Designing a minibinder against SecB

The starting design is a 69-residue minibinder, modelled with its first strand paired with a strand of the target and its second helix against the target's C-terminal loop. That target is SecB, a protein export chaperone from Enterobacterales.

Target sequence: MQLIKNNSLQLEHYHFTECVVVARDVEFDDIQVEGPYPSFSNLKLNSTVNIATPEEDENPNNFLLSLDVECVPEESSSFPYVFKFRVEGIFECSFPENDTEERKRFVVSNGSTMLYGAVREVLINLTSRQKYGPVLLPTTSFANMQPAE

Starting binder sequence: LKIETFKPSIDIKLLDDGLIKVTIKVEYFKNGKPKSSAELEEYYTEDEVKYLMKNGFTEYLDKLYAKLQ

Here is the predicted structure of the unmutated complex.
Amino acid sequence: MQLIKNNSLQLEHYHFTECVVVARDVEFDDIQVEGPYPSFSNLKLNSTVNIATPEEDENPNNFLLSLDVECVPEESSSFPYVFKFRVEGIFECSFPENDTEERKRFVVSNGSTMLYGAVREVLINLTSRQKYGPVLLPTTSFANMQPAE
Amino acid sequence: LKIETFKPSIDIKLLDDGLIKVTIKVEYFKNGKPKSSAELEEYYTEDEVKYLMKNGFTEYLDKLYAKLQ
Repeated sequence: MQLIKNNSLQLEHYHFTECVVVARDVEFDDIQVEGPYPSFSNLKLNSTVNIATPEEDENPNNFLLSLDVECVPEESSSFPYVFKFRVEGIFECSFPENDTEERKRFVVSNGSTMLYGAVREVLINLTSRQKYGPVLLPTTSFANMQPAE
Repeated sequence: LKIETFKPSIDIKLLDDGLIKVTIKVEYFKNGKPKSSAELEEYYTEDEVKYLMKNGFTEYLDKLYAKLQ
């Protein structure tokens, strides 16, 4: 039974505008691992989420969401890659009907999670045949990203 | 276009005394102009972090980000 249709957020289209993976010059023996993959401990992942709507639309149902995910390890780090991804998605969301800001929050949170999953898959795919082997992006959260003023 | 930008960041560092520092930041911009930002630092033992990782890391992050609100 479904009281509310489970497609209140639709990803209509997405594409990458940037997919960059560069192997660093590090020693294999220096690479810290967690299970089968290089560890993200002592690394900073930088994200940027942009949501765009038309200026003339006061109650939009269509959103352009972009996600950047970047890792540029410090020179002292033994992490084996530098990477940068940018992915853009077009989302349709019409619930709740009467609260544009809540729809926007929903798209930002859930849409970013969807796009982050796409980045994770592309990163591990691109690194799987590279010098130091595959890298798996860690779990993260995009909920509650708007700080109090 | 109306553009809103969110810059979340999480930094997890192992300190020399064995504590783990977790730093969460979010910056919010509207049409390129800064509107708000928040940062939270928390300190944990290794055992506390292992427990959180085993028992709901995503929920843990959600709670930390909620404290920024």

The binder's Lys2, Glu4 and Phe6 make backbone hydrogen bonds with the target's Thr53, Ile51 and Val49. Nothing here is measured in a lab: the structures are predicted, and each effect is judged by computation. Every trial mutates the best binder so far, the incumbent, and is compared with it.

We begin in the binder's second helix with Thr58→Ser and Tyr65→Phe. Thr58 grazes the target's Thr139 and Ser141, and Tyr65 rests on its Asn144. Predicted affinity decreases. The variant cannot be placed reliably on the target, so we cannot tell whether the missing methyl or the missing hydroxyl matters.

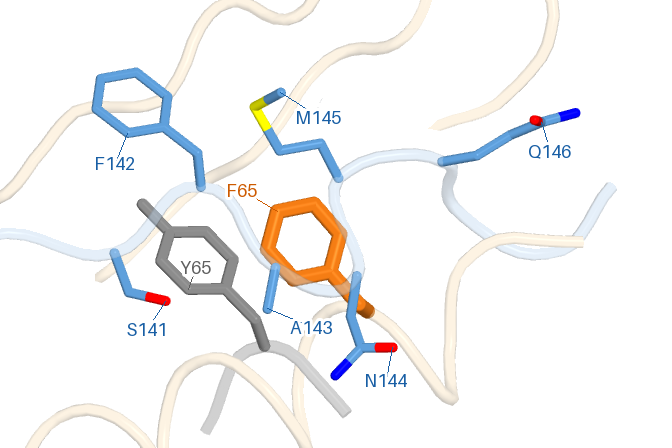
Tyr65→Phe near the target's Asn144, with the variant overlaid on the earlier pose, the old side chain gray, the new one orange and target residues blue. Only one of the repeated predictions is pictured each time, with dashes for its possible hydrogen bonds; only those that persist from model to model count as bonds in the text.

Trial 2 makes Phe6→Tyr, Ser9→Gln and Ile12→Phe in the first strand. Phe6 nestles against the target's Val49, Val108, Met145 and Gln146, while Ser9 brushes its Lys44 and Leu45, and Ile12 its Asn42. Predicted binding is weaker. All three side chains grow, but the modelled arrangement is too uncertain to show why that fails here.

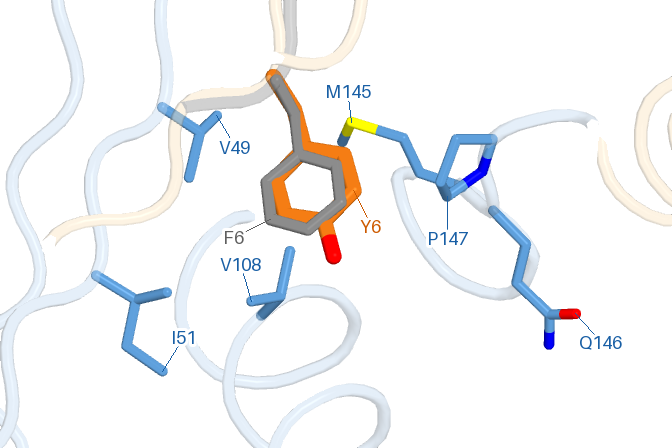
Phe6→Tyr among the target's Val49, Val108, Met145 and Gln146.

Trial 3 combines Phe6→Ile, Tyr28→Arg and Ala66→Pro. Phe6 occupies the site we just saw, Tyr28 leans on the target's Pro147, and Ala66 skims its Asn144. The variant underperforms in silico and has no dependable pose. Losing aromatic rings could cost packing, and proline could disrupt the helix.

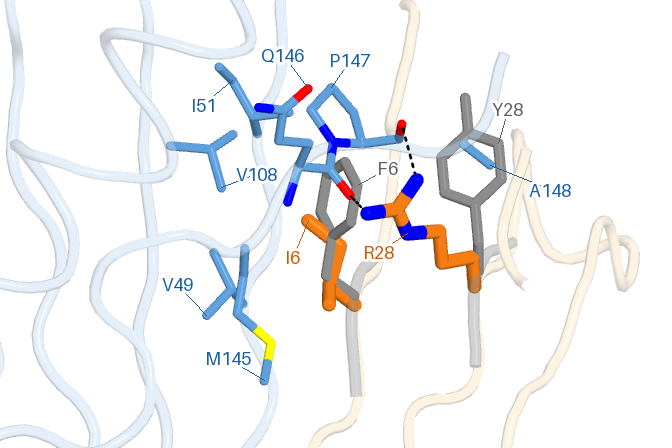
Phe6→Ile and Tyr28→Arg near the target's Val49, Met145 and Pro147.

Next come Asp11→Gly and Leu61→Val. Asp11, in the first strand, only just reaches the target's Leu43, and Leu61, in the second helix, lies against its Ser141. Predicted affinity decreases sharply. There is no trustworthy pose, but glycine tends to loosen strands and valine suits helices less than leucine, so the fold may suffer.

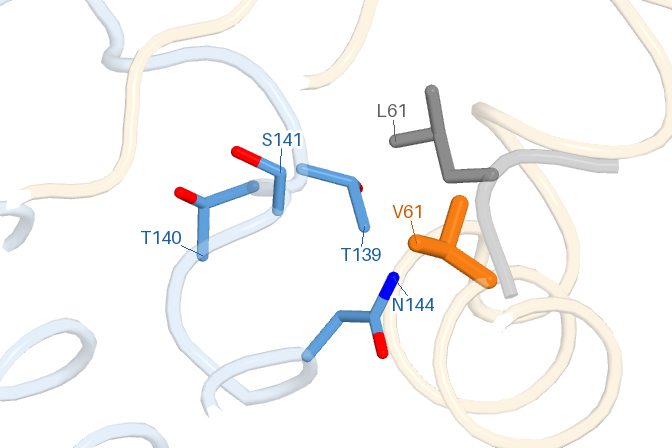
Leu61→Val beside the target's Thr140 and Ser141.

Trial 5 repeats Thr58→Ser and Tyr65→Phe and adds Asp62→Leu. All three line the target's C-terminal loop, where Asp62 hydrogen-bonds to its Ser141. This is expected to be a weaker binder, again without a clear placement. Leucine's side chain cannot make that bond, though the other two mutations already lost without it.

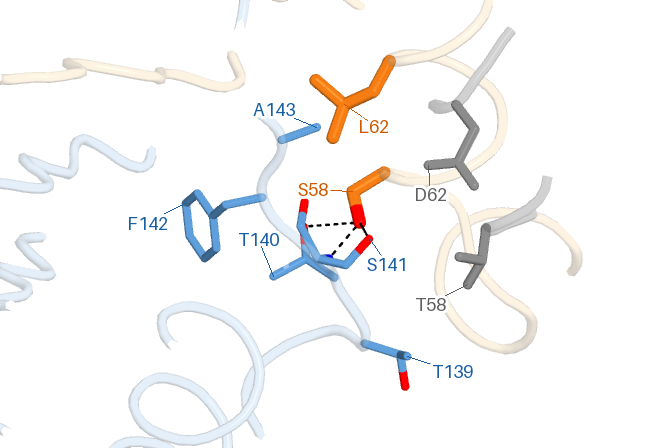
Asp62→Leu and Thr58→Ser along the target's Thr139 to Ala143.

Trial 6 pairs Tyr65→Glu with Gln69→Val, replacing residues that rest on the target's Asn144 and Pro147, respectively. The pair is predicted to destabilize the complex. The pose is unresolved, although giving up tyrosine's broad ring is a plausible cost.

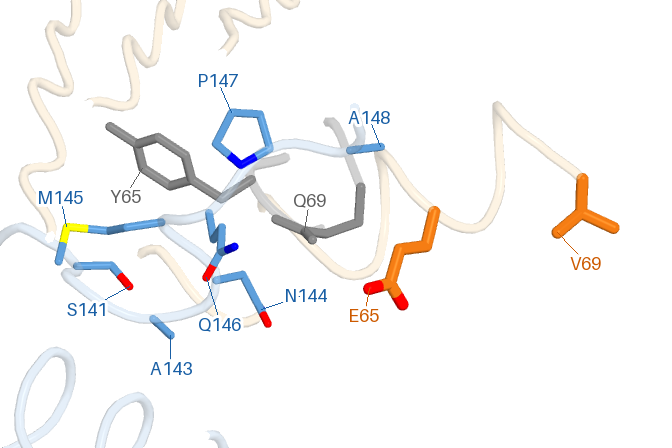
Tyr65→Glu and Gln69→Val, overlaid on the earlier pose, near the target's Asn144 and Pro147.

Trial 7 tries Ser37→Ile and Tyr65→Ser. Ser37, in the third strand, has no lasting contact with the target, whereas Tyr65 covers its Asn144. Predicted binding is weaker, with no reliable pose, so the starting design remains the incumbent. Phenylalanine, glutamate and serine at 65 have each appeared in losing variants, which suggests tyrosine is useful, though it never changes alone.

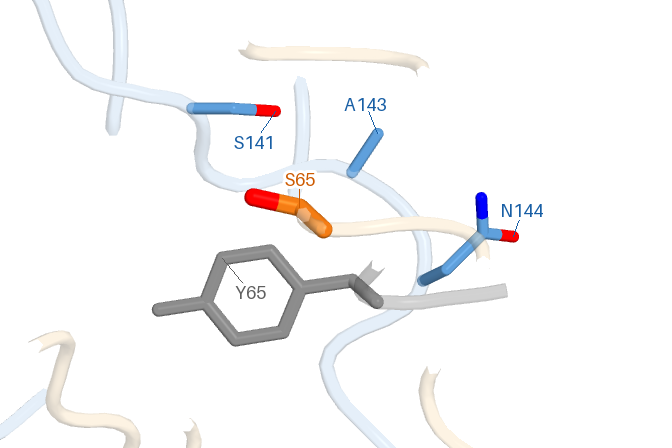
Tyr65→Ser, overlaid on the earlier pose, beside the target's Ser141, Ala143 and Asn144.

Trial 8 makes Phe6→Tyr, Pro8→Gln and Ser9→Gln. Phe6 and Pro8 both touch the target's Met145, Pro8 also meets its Ser47, and Ser9 lightly contacts its Lys44 and Leu45. Predicted affinity increases greatly, and this becomes the incumbent.

Gln8 now makes a backbone hydrogen bond with the target's Ser47. Gln9 lies along the target's Lys44 and hydrogen-bonds to its Asn46, and Tyr6 gives up packing on its Val49 but reaches its Pro147. The binder's Asp11 gains a salt bridge to the target's Lys44, despite nearing its Glu74, and the binder's Met53 settles on its Pro138. Proline has no backbone NH, so removing it plausibly lets the strands pair further. That fits the loss in trial 2, which had Tyr6 and Gln9 but kept the proline, although no variant isolates Pro8→Gln.

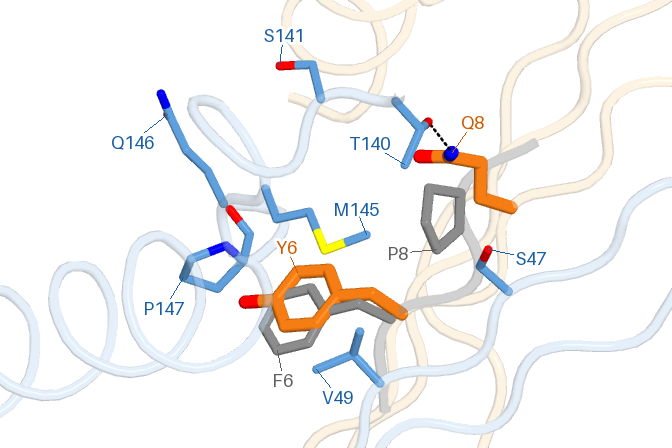
Phe6→Tyr and Pro8→Gln with the target's Ser47, Val49, Met145 and Pro147.

Trial 9 brings Ile12→Phe and Tyr60→Gln. In the incumbent, Ile12 touches the target's Ser41 and bonds through its backbone to the target's Asn42 and Leu43. Tyr60, in the second helix, makes no steady contact. The variant outperforms the incumbent in silico and replaces it.

Phe12 keeps those contacts and spreads onto the target's Phe40, Leu43 and Leu45, while Gln60 stays clear of the interface. Filling this hydrophobic patch is the likely benefit, though Gln60 could act through the fold. Phe12 also featured in trial 2, so its value may depend on the strand pairing being in place.

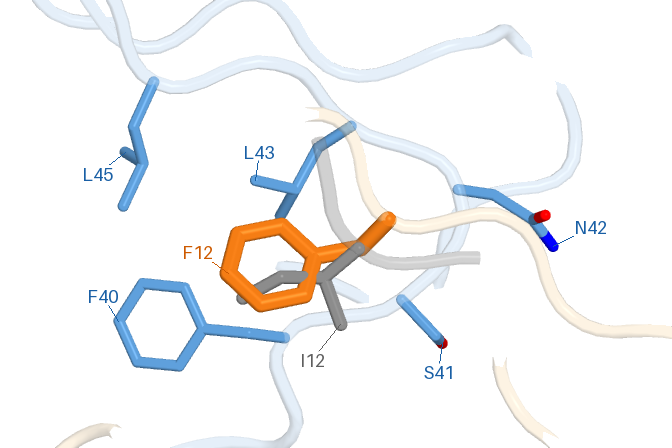
Ile12→Phe beside the target's Phe40, Ser41, Leu43 and Leu45.

Trial 10 makes Phe12→Ala and Met53→Lys. Phe12 covers that patch, and Met53, in the first helix, contacts the target's Phe40 and Pro138. Predicted affinity decreases. Ala12 retains only a backbone bond to the target's Leu43. Lys53 hydrogen-bonds to the target's Ser41 and pairs with its Glu34, but the binder's Lys50 and Asp11 lose their salt bridges. The new polar contacts apparently do not repay the lost packing.

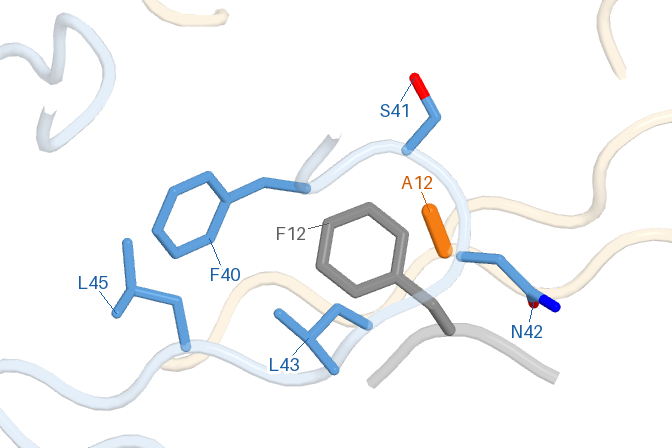
Phe12→Ala facing the target's Phe40, Leu43 and Leu45.

In trial 11 we have Lys7→Thr, Gly56→Val and Asp62→Tyr. Lys7 lies on the target's Thr48, the loop residue Gly56 makes a backbone bond to its Thr139, and Asp62 hydrogen-bonds to its Ser141 and Asn144. The combination is predicted to destabilize the complex. Thr7 preserves its contact, but Val56 merely packs against the target's Thr139 and Thr140, and Tyr62 against its Asn144. This polar stretch may prefer hydrogen bonds to bulk.

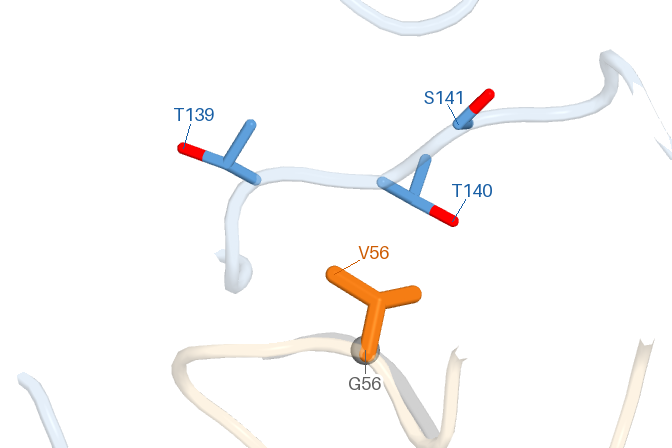
Gly56→Val next to the target's Thr139, Thr140 and Ser141.

Trial 12 combines Lys2→Tyr, Val49→Gln and Lys50→Gly. Lys2 pairs with the target's Thr53 and lies against its Glu55. In the first helix, Val49 grazes the target's Phe40 and Lys50 forms a salt bridge with its Glu34. Predicted binding is much weaker. Tyr2 keeps only the backbone bond, Gln49 brushes the target's Ser41, and Gly50 loses contact. The binder's Tyr6 and Asp11 shed contacts too. Removing lysines near target glutamates probably hurts, and glycine may weaken the helix.

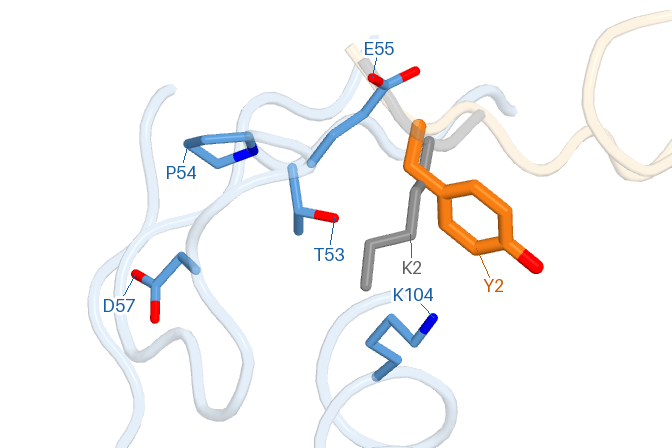
Lys2→Tyr near the target's Thr53, Pro54 and Glu55.

Trial 13 makes Ile10→Asp, Tyr28→Gln and Glu46→Leu. Ile10 pairs with the target's Leu45, Tyr28 rests on its Pro147, and Glu46 hydrogen-bonds to its Ser39. The result is expected to be a weaker binder. Asp10 keeps the backbone bond, but Gln28 and Leu46 lose their predecessors' contacts, and the binder's Tyr6 also leaves the target's Pro147. Less aromatic cover on that proline may contribute, as may aspartate's poor fit in strands.

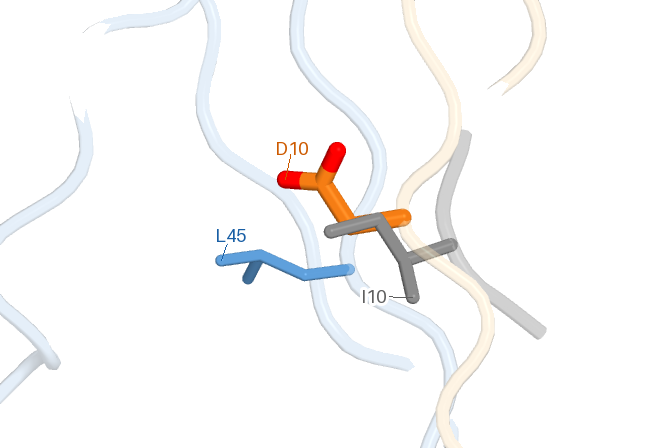
Ile10→Asp opposite the target's Leu45.

Next are Tyr6→Leu, Leu19→Lys and Leu61→Phe. Tyr6 spans the target's Val108, Met145, Gln146 and Pro147. Leu19 has no regular target contact, and Leu61 skims the target's Thr140 and Ser141. The variant underperforms in silico. Leu6 keeps its backbone bond but packs only on the target's Met145. Phe61 settles on the target's Ser141, and Lys19 still makes no contact. As with isoleucine earlier, an aliphatic residue at 6 may cover too little of the site.

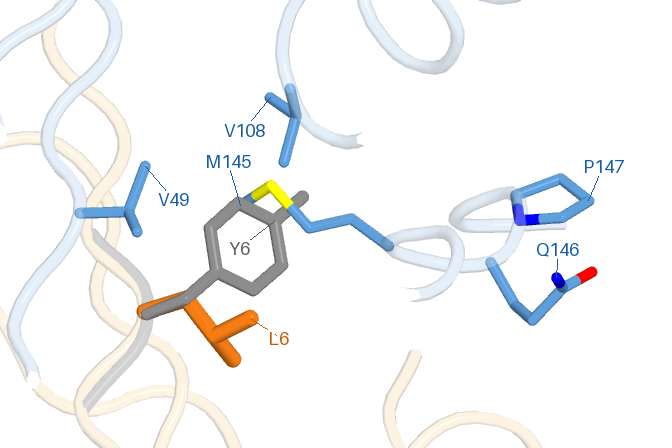
Tyr6→Leu among the target's Val108, Met145, Gln146 and Pro147.

Trial 15 pairs Glu4→Trp with Thr58→His. Glu4 forms a salt bridge with the target's Lys104, though it also sits near its Glu101, and Thr58 lies on its Ser141. Predicted affinity decreases. Trp4 packs on the target's Ile51 and Lys104, and His58 hydrogen-bonds to its Ser141. However, the salt bridge is gone, and the binder's Tyr6 and Phe12 lose hydrophobic contacts, suggesting that the larger residues shift the fit.

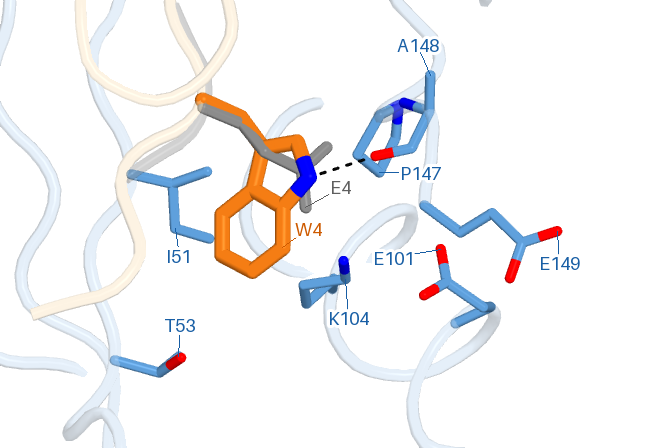
Glu4→Trp near the target's Ile51, Glu101 and Lys104.

Trial 16 makes Ile3→Lys and Leu14→Arg. Ile3 lightly touches the target's Asn50 to Ala52, and Leu14 bonds through its backbone to the target's Asn42. Predicted affinity is essentially unchanged, and the incumbent stays. Lys3 lies on the target's Asn50, and Arg14 preserves the backbone bond, which probably explains the tolerance. The binder's Gly56 loses its bond to the target's Thr139 at no evident net cost.

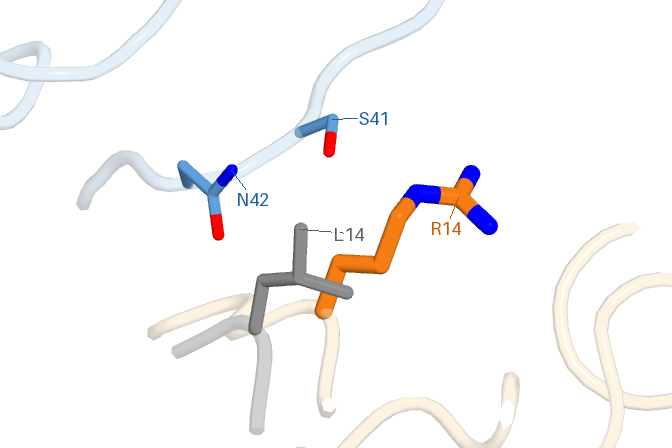
Leu14→Arg beside the target's Ser41 and Asn42.

Trial 17 tries Lys13→Tyr and Gly56→Arg. Lys13 forms a salt bridge with the target's Glu74, and Gly56 bonds to the backbone of its Thr139. This is expected to be a far weaker binder. Tyr13 only grazes the target's Asn42, and Arg56, like valine before it, trades the bond for packing. The binder's Gln9 and Phe12 also lose contacts. Since the Gly56 bond seemed dispensable in trial 16, crowding at 56 or the lost salt bridge is a likelier cause.

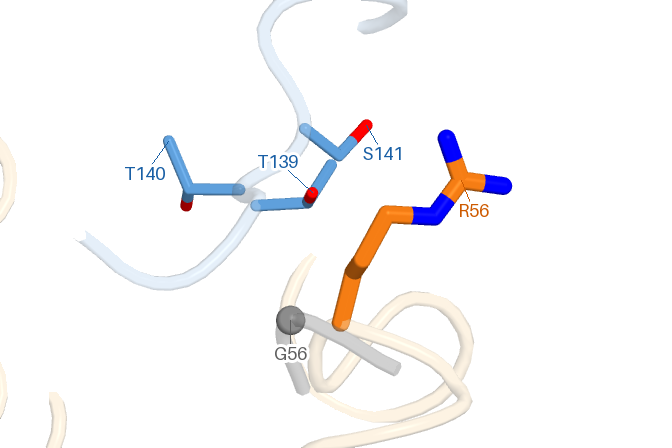
Gly56→Arg against the target's Thr139, Thr140 and Ser141.

Trial 18 combines Asp11→Phe with Met53→Lys. Asp11 forms a salt bridge with the target's Lys44, near its Glu74, and Met53 rests on its Phe40 and Pro138. The pair is predicted to destabilize the complex severely. Phe11 lies over the target's Asn42 to Lys44, while the binder's Phe12 slips off its Leu43 and Leu45. Lys53 again takes over the target's Glu34 from the binder's Lys50. Putting a ring at a charged site and a charge at a hydrophobic one plausibly costs on both sides.

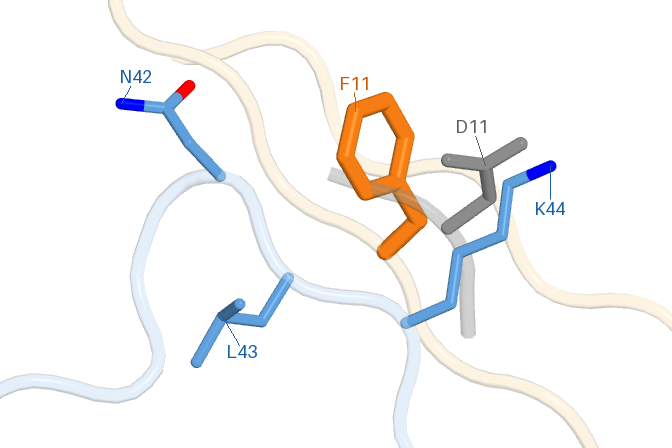
Asp11→Phe over the target's Asn42, Leu43 and Lys44.

The best design is therefore the one from trial 9, carrying Phe6→Tyr, Pro8→Gln, Ser9→Gln, Ile12→Phe and Tyr60→Gln. Its interface is confidently modelled, and its predicted binding is far stronger than the starting design's.

Final binder sequence: LKIETYKQQIDFKLLDDGLIKVTIKVEYFKNGKPKSSAELEEYYTEDEVKYLMKNGFTEQLDKLYAKLQ

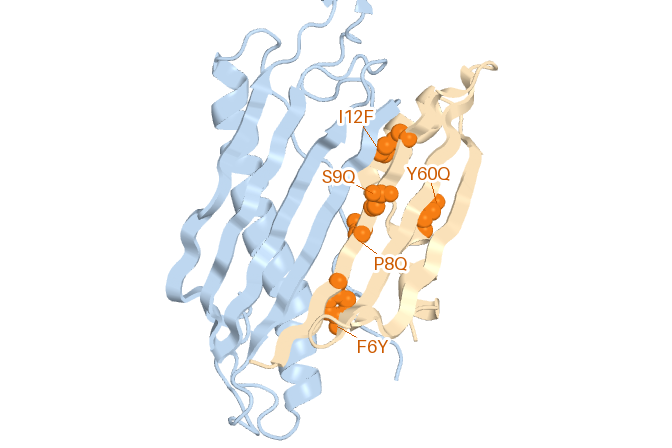
The final complex, with the target pale blue, the binder pale orange and the side chains that differ from the start as orange spheres.

So what does SecB want? Remembering that mutations always came in groups, the predictions favor a long binder strand, free of proline at 8, paired with the target from Asn42 to Thr53. They favor aromatic residues on that strand: Tyr6 against the target's Val108 and Met145 to Pro147, and Phe12 against its Phe40, Leu43 and Leu45. The binder's Tyr28 and Met53 add packing nearby, and its Gln9 supplies a hydrogen bond.

Around this core, they favor complementary charges, with the binder's Glu4, Asp11, Lys13 and Lys50 facing the target's Lys104, Lys44, Glu74 and Glu34, respectively. Along the target's C-terminal loop, they favor a compact Gly56, a hydrogen-bonding Asp62 and the ring of Tyr65. Binder positions 3 and 14 appear tolerant. The predictions disfavor shrinking the aromatic residues, replacing charged partners with rings, adding bulk at 56 and putting lysine at 53.